# Design review of a helical minibinder against a Ceratobasidiaceae cutinase

The target was a cutinase from Ceratobasidiaceae, and the starting design was a three-helix minibinder of 68 residues. All structures and outcomes here were computed, and none was measured in an experiment.

Target sequence: MLLIKALFSLLFFAISSRAAPIDGRQTSCSALQLIFLAGTNEDHGLGSVGGPLSAALTSAVSGTTTYSVPYDTSVEYGPTITAGARMTVEYITAQAARCPSQRFALGGYSKGAMVLHSMSLSSALKAKVTAIVVFGDPYRGINNNWPISSPVVNSKPRSGFTNSQNVASFCNDGDIICRGGLSVPAHLTYGEDGSTGIAAAFIQNHL

Starting design: MTKEETLKFLGEAREALRKAKEAVQENGGSDEEVKEAQRKVLDKYLELVKDKSKEAYEFLEALKNALQ

This is the structural model for those sequences.
């Protein structure tokens, strides 16, 4: 009986004492962390693009960690985009404080790219972002806010890229969302069509 | 509106935004003139979809608020 009461008191202290720490993976420091924002209705982790991207990036850059932002991916756009951007900024702020030498790559697919554009990072935090990759971005050619220092956008990264470009915007020919094409399938294939392998190489070249 | 009709409608709006930007730029227009042309396109498409699809309306409203 006394041991159970002592364990309960220790559990209460553990729960209340360190609001900033997240789970064990989120407290781990790495040289590079991928922060990924999944698309509409991809509310269980990295989604169809983030999964393959994380796999390709961790293969290319050993020790890379990944964080899937748990934002509301529903079709309620305005409020959930604003909240998702705030969640991501809060996470990066806490992680950068915990891990002062950590750098970040940011990725977003579809609605997740809208969230990414809506982030307000300080100059100090922008300097920790080494590269941005977006896929099927609804704000392509509309919104030029990027949470990175001195953004230089490659709008055709499948055709090649240089080290002077720190943002890669993947927009398949015919993609109905990022360029006003007529192809729904063109919006759905980024995870399978080699785009994520190229994105991983792009990120690797900015280490 | 069906899901397919909604996606087609959004694709048409997106194409109209691209064309408006291209037309202004081909005529030597400024970035501000591009934003104004795209705002007019979005106002038109917002009116067309009003009371027909909450999803499409909210998506287009997000695009309009994102014009920089």

The binder met the target mainly through helices 1 and 3. On helix 1, R14 reached between two target loops, hydrogen bonding to the backbone of R140, I177 and C178 and lying against I142 and the stretch from I177 to G180. Nearby, the binder's L7 touched target V184, E15 rested on target G180, and K21 bonded to the backbone of target G141.

Helix 3 covered a more hydrophobic surface. The binder's F59 sat against target Y77, M114 and P138, and L63 against target P138 and Y139. At one end, binder E55 met target V75 and E58 bonded to the backbone of target Y77. At the other, binder A66 contacted target Y139 and N143, and L67 reached target I142.

Every edit below was to the binder, and each variant was made from the best design so far and compared with it.

## L7->V

The edit L7->V, on helix 1, was predicted to be advantageous. Leucine had rested on target V184 alone, whereas valine kept that contact and added target I176. The shorter, branched side chain probably suited the space between these two hydrophobic residues. Although the binder's L67 eased away from target I142, this variant became the best design so far.

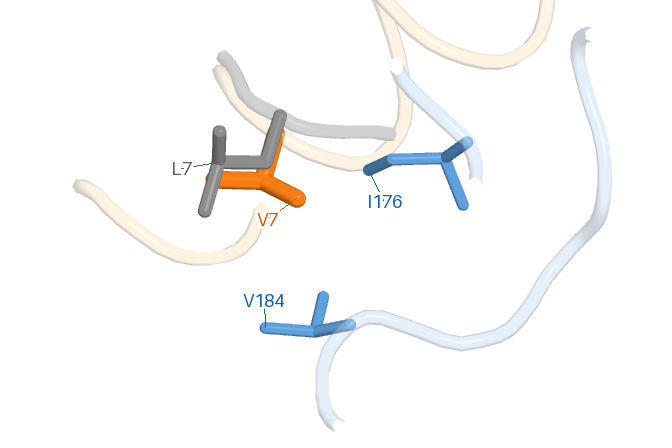
The L7->V edit is shown beside target I176 and V184, with the old side chain in gray, the new one in orange and target residues in blue. Throughout, dashed lines are the polar contacts of just the one model drawn; some don't hold up in repeat predictions, and the text doesn't count them.

## S53->D, A66->G and L67->Y

Together, S53->D, A66->G and L67->Y came out far behind in the prediction. Position 53, in the loop before helix 3, had no lasting contact with the target as either residue. Glycine at 66 kept the backbone hydrogen bond to target N143 but gave up alanine's packing against Y139 and N143. Tyrosine at 67 leaned on target I142, which leucine had only grazed, and the binder's Q68 lost its backbone bond to that residue. This variant alone could not show which edit was responsible, and it was dropped.

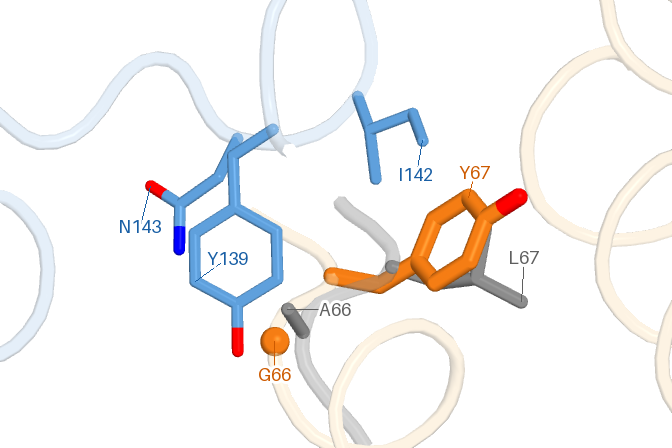
A66->G and L67->Y are shown with target Y139, I142 and N143.

## A62->R, L63->M and A66->Q

The helix 3 edits A62->R, L63->M and A66->Q were predicted to impair binding severely. The binder's A62 had sat at the edge of contact with target Y77, I81, M114 and Y139, while L63 and A66 both lay against Y139. The variant could not be placed reliably on the target, so its new contacts were unknown. Long polar side chains in place of both alanines may have crowded this face, though no edit was isolated. None was kept.

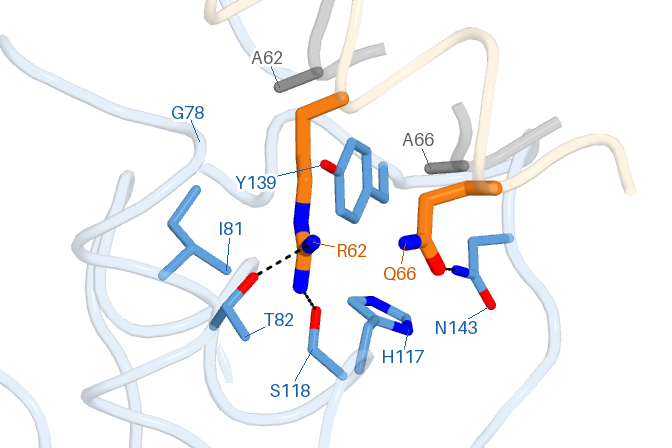
A62->R and A66->Q are shown with target G78, I81, T82, H117, S118, Y139 and N143.

## L67->Y

Made alone, L67->Y was a large predicted loss. Leucine, just beyond helix 3, had made only glancing contact with target I142, and with tyrosine the complex had no dependable arrangement. This edit could therefore have accounted for the earlier loss with S53->D and A66->G. The site may have little room for an aromatic ring, and leucine stayed.

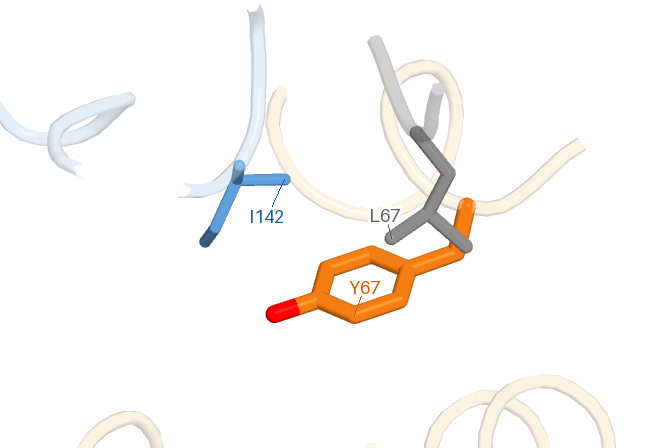
L67->Y is shown next to target I142.

## K3->E, T6->S and G11->S

The variant with K3->E, T6->S and G11->S, all on helix 1, was expected to be a stronger binder. Glycine at 11 had only skimmed target I176, G180 and G181. Serine hydrogen bonded to the backbone of G180 and G181 and rested on L182, a natural role for a small hydroxyl beside a glycine-rich loop with an exposed main chain.

Position 3 went from no stable contact to brushing target L10, position 6 stayed clear of the target, and the binder's L67 settled back onto target I142. S11 offered the most plausible explanation, although it was not tested alone. All three edits were carried forward.

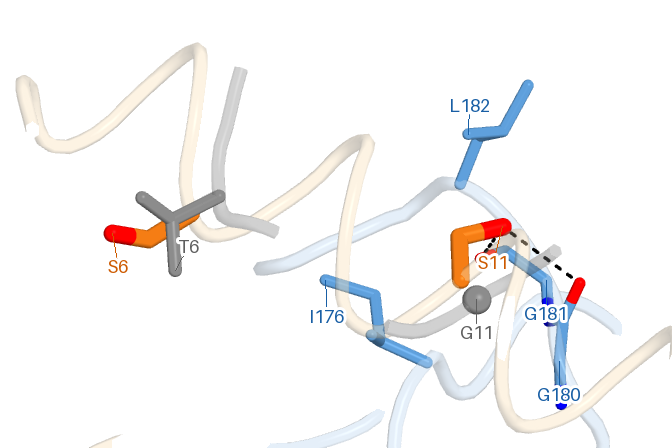
G11->S and T6->S are shown with target I176, G180, G181 and L182.

## R14->F

The helix 1 edit R14->F was predicted to be highly damaging. Arginine had bonded to the backbone of target P138, R140, I177 and C178, tying two loops together, and had lain along C178, R179 and G180. With phenylalanine, no trustworthy bound structure emerged. The likely reason was that the backbone carbonyls there needed a hydrogen-bond donor, which a rigid, nonpolar ring could not supply. Arginine was retained.

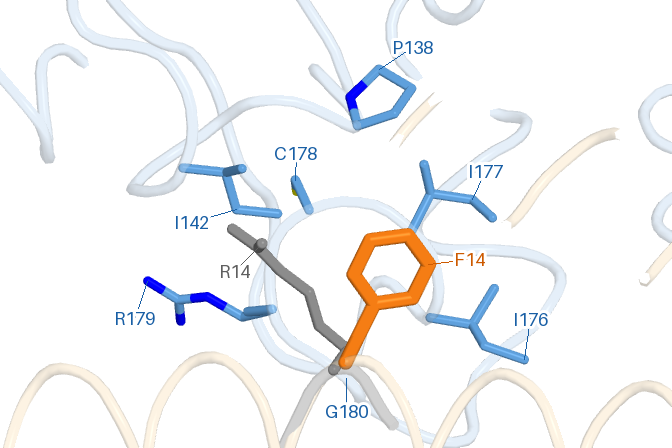
R14->F is shown among target P138, I142, I176, I177, C178, R179 and G180.

## E55->R

With E55->R, near the start of helix 3, the design came out behind in the prediction. Both side chains rested on target V75, so the contacts did not explain the difference. The reversal of charge may have mattered, and glutamate was kept.

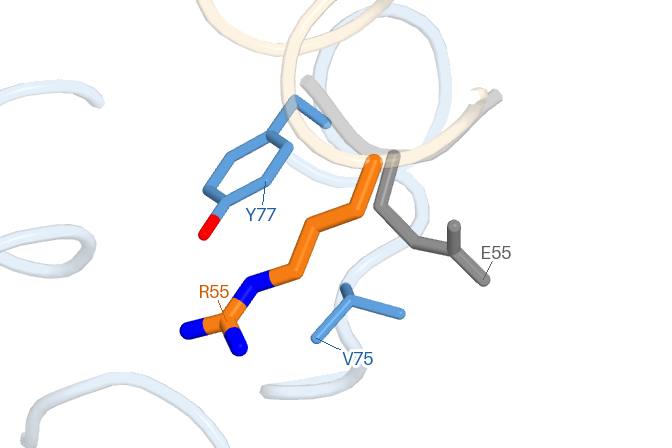
E55->R is shown with target V75 and Y77.

## R14->F, L63->Y and L67->Y

Combining R14->F, L63->Y and L67->Y gave a much weaker predicted binder. The binder shifted on the target, and F14 lay against target I176 and R179 with none of arginine's backbone bonds. Y63 kept leucine's contacts with target P138 and I142, left Y139, and both touched and hydrogen bonded to R179. Y67 stayed on target I142, which the binder's A66 now also reached.

On helix 1, V7 lost target I176 and S11 lost its bonds to target G180 and G181. The new aromatic contacts apparently could not make up for the disrupted hydrogen bonding. Since R14->F and L67->Y had each been predicted to do harm alone, little could be concluded about Y63. The variant was discarded.

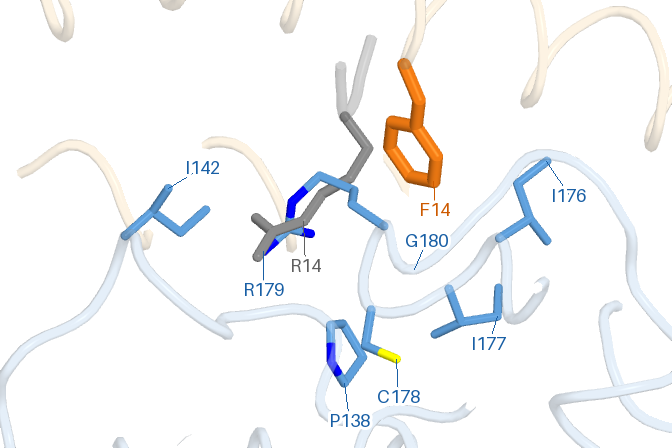
R14->F is shown with target P138, I142, I176, I177, C178, R179 and G180.

## L67->Y in the design carrying S11

Introduced alone into the design with the revised helix 1, L67->Y was predicted to impair binding sharply. Tyrosine rested on target I142 as leucine had, and the differences appeared on helix 1. The binder's L10 gained contact with target I176, but S11 lost its bond to target G181, and R14 lost its bond to target R140 and its packing on C178. This suggested that accommodating the ring disturbed the fit elsewhere. The edit was not adopted.

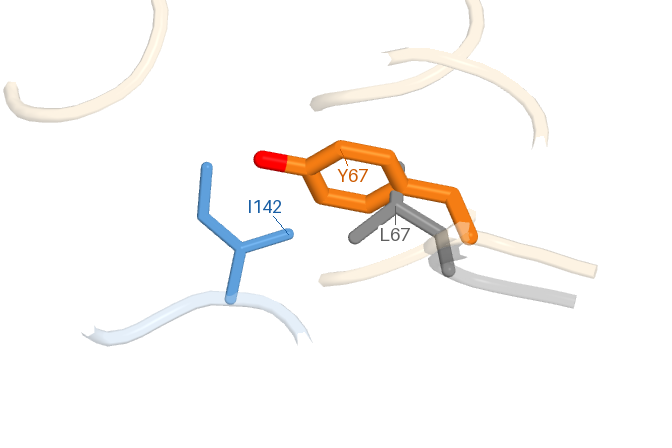
L67->Y is shown beside target I142.

## E15->Q, L48->E and A66->G

The set E15->Q, L48->E and A66->G was predicted to improve binding. On helix 1, glutamate at 15 had made only faint contact with target R179 and G180, while glutamine settled onto G180 and bonded to its backbone. An amide can donate a hydrogen bond to a carbonyl, which a charged carboxylate cannot.

Position 48, on helix 2, remained out of contact with the target. G66 again gave up packing on target Y139 and N143 while keeping the backbone bond to N143, so that packing appeared dispensable in this combination. Q15 was a plausible but unproven source of the gain, and all three edits entered the best design so far.

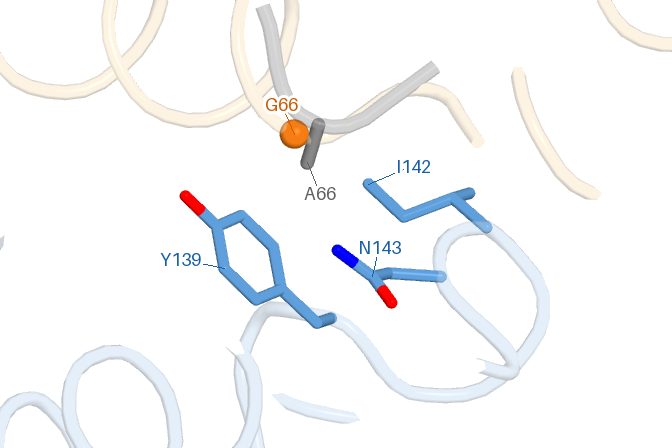
A66->G is shown with target Y139, I142 and N143.

## R14->M, Q15->S and Q68->N

The edits R14->M, Q15->S and Q68->N were predicted to be tolerated, with essentially no change. Methionine at 14 kept only a contact with target I177, losing arginine's hydrogen bonds. However, the binder's R18, one helical turn along, now bonded to the backbone of target P138, R140 and I177. Serine at 15 touched target G180 without bonding to it, and the terminal N68 stayed on target N143 while adding a backbone bond to I142.

R18 probably compensated for R14, implying that the site needed an arginine's donors but could accept them from another position. Flexible methionine may have allowed an exchange that phenylalanine did not. With no predicted gain, the variant was set aside.

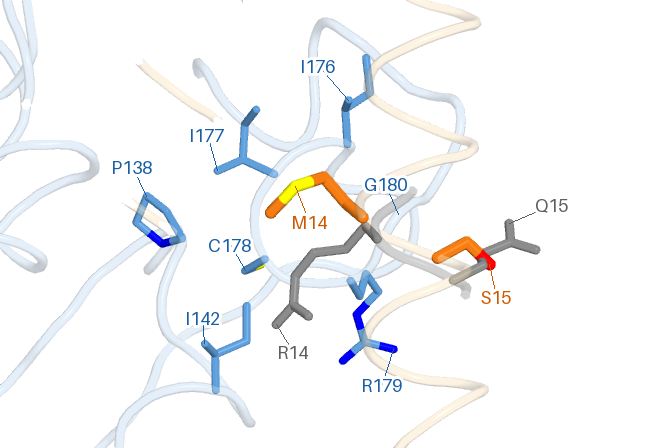
R14->M and Q15->S are shown with target P138, I142, I176, I177, C178, R179 and G180.

## S11->L, F59->Q and Q68->H

A large predicted loss followed S11->L, F59->Q and Q68->H. The edits removed the hydroxyl that had bonded to target G180 and G181, the ring that had covered target Y77, M114 and P138, and the glutamine that had touched target N143. No reliable placement was found for the variant. Putting a hydrophobic residue at a polar site and a polar residue at a hydrophobic one could each have hurt, but their effects were not separated. None of the edits was retained.

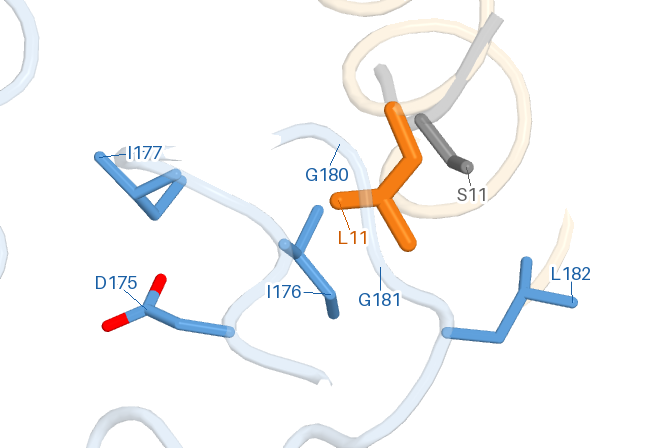
S11->L is shown with the variant laid onto the earlier design's pose, near target D175, I176, I177, G180, G181 and L182.

## L17->K, S53->P and L63->H

The variant carrying L17->K, S53->P and L63->H fell far behind in the prediction. The binder's L17, on helix 1, had grazed target I142, S53 had no persistent target contact, and L63 had nestled against target P138, Y139 and I142. The variant's position on the target was too uncertain to read contacts from. Histidine may have suited that hydrophobic patch poorly, or lysine and proline may have disturbed the binder's own fold. All three were left out.

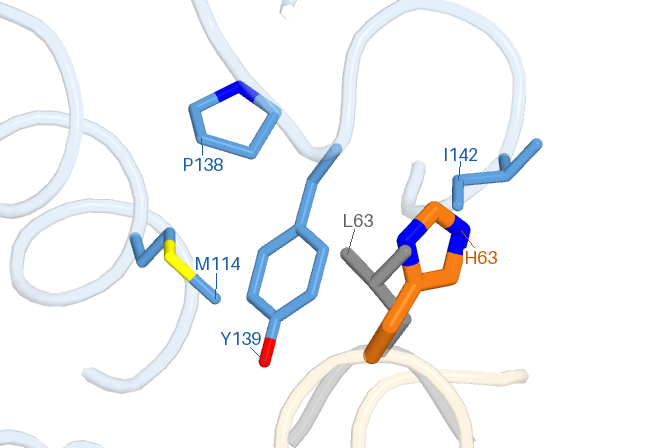
L63->H is shown with target M114, P138, Y139 and I142.

## L67->V

The single edit L67->V was predicted to be tolerated, leaving the design about level. Valine rested on target I142, which leucine had only brushed in this design, and the binder's S11 gained contact with target L182. Set beside the tyrosine variants, this suggested that a compact aliphatic residue fitted here, but that closer contact with I142 brought no benefit in itself. Leucine remained.

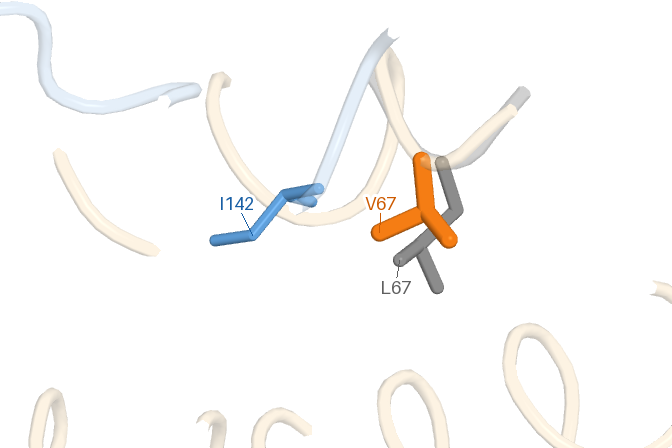
L67->V is shown next to target I142.

## Q38->E, L63->W and L67->F

Together, Q38->E, L63->W and L67->F were predicted to be severely damaging. On helix 2, position 38 lost its slight contact with target G141 and I142. Tryptophan at 63 stayed on target P138 and Y139 and bonded to the P138 backbone, but no longer reached I142, which F67 now pressed against. The binder's R14 gained a bond to target P138, while Q68 lost target N143.

The added hydrogen bonds did not rescue the variant. The result was consistent with aromatic bulk being unwelcome at 67, though the share of each edit was unknown. It was not carried forward.

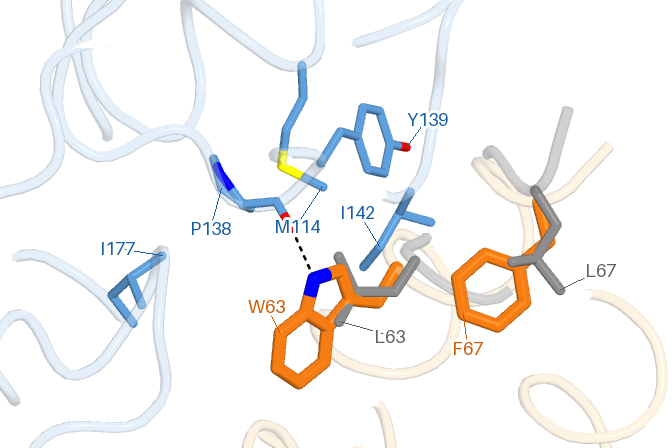
L63->W and L67->F are shown with target M114, P138, Y139, I142 and I177.

## E3->R, S11->E and K54->R

The design with E3->R, S11->E and K54->R was expected to be a far weaker binder. Arginine at 3 lay against target L7, where glutamate had only skimmed target L7 and L10, and position 54 on helix 3 stayed off the target. Glutamate at 11 touched target L182 but lost serine's bonds to G180 and G181.

The binder's R14 also lost packing on target C178 and R179, and Q15 on target G180, although binder L10 gained target I176 and R14 bonded to target P138. A longer, negatively charged residue at 11 probably loosened helix 1 from this loop, but it was not tested alone. The edits were rejected.

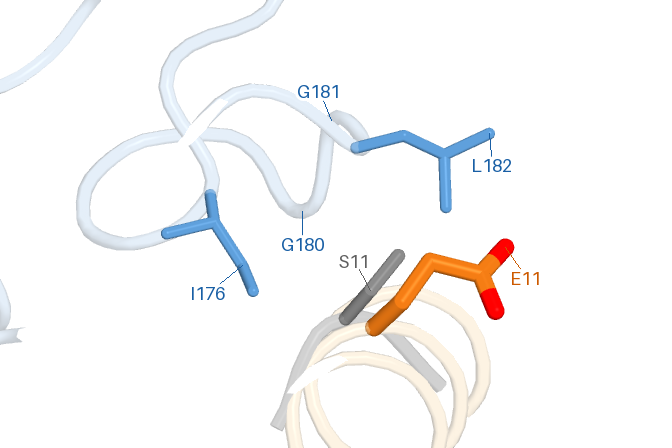
S11->E is shown with target I176, G180, G181 and L182.

## The final design

The best design overall carried K3->E, T6->S, L7->V, G11->S, E15->Q, L48->E and A66->G. It came out far ahead of the starting design in the prediction, with a confidently modelled interface.

Final design: MTEEESVKFLSEARQALRKAKEAVQENGGSDEEVKEAQRKVLDKYLEEVKDKSKEAYEFLEALKNGLQ

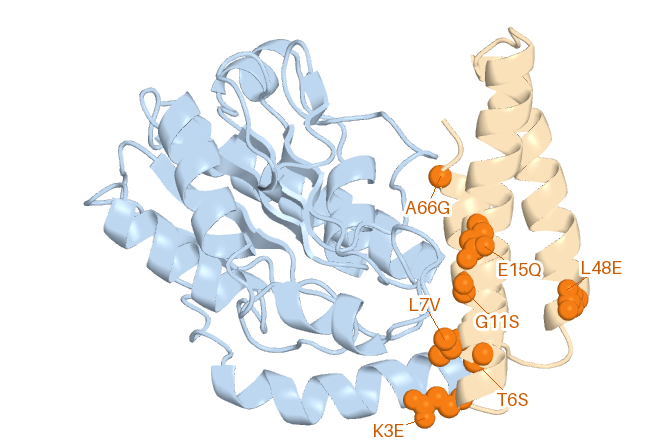
The whole final complex is shown with the target in pale blue, the binder in pale orange and the side chains that differ from the start as orange spheres.

## What this target wants from a binder

The predictions favored hydrogen-bond donors on helix 1, facing the exposed backbone of the target's loops. Arginine at binder position 14 was central, bridging target R140, I177 and C178, and the only tolerated replacement came with R18 taking over that role. The favored design also had a small hydroxyl at 11 and an amide at 15 for target G180 and G181, K21 for target G141, and a compact valine at 7 against target I176.

On helix 3, the predictions favored keeping F59 against target Y77, M114 and P138, and L63 against target P138, Y139 and I142, though neither was edited alone. Small residues at binder positions 62 and 66 accompanied backbone bonds to target Y139 and N143. Glutamate was preferred to arginine at 55, and either leucine or valine served at 67.

The clearest things to avoid were phenylalanine at binder position 14 and tyrosine at 67, each a large predicted loss alone. Leucine or glutamate at 11, glutamine at 59, replacements for L63, long side chains at 62 and 66, and phenylalanine at 67 appeared only in combinations that fared badly, so the evidence against them was weaker. Overall, the predictions favored matching donors to the target's backbone and keeping a close hydrophobic fit over adding bulk.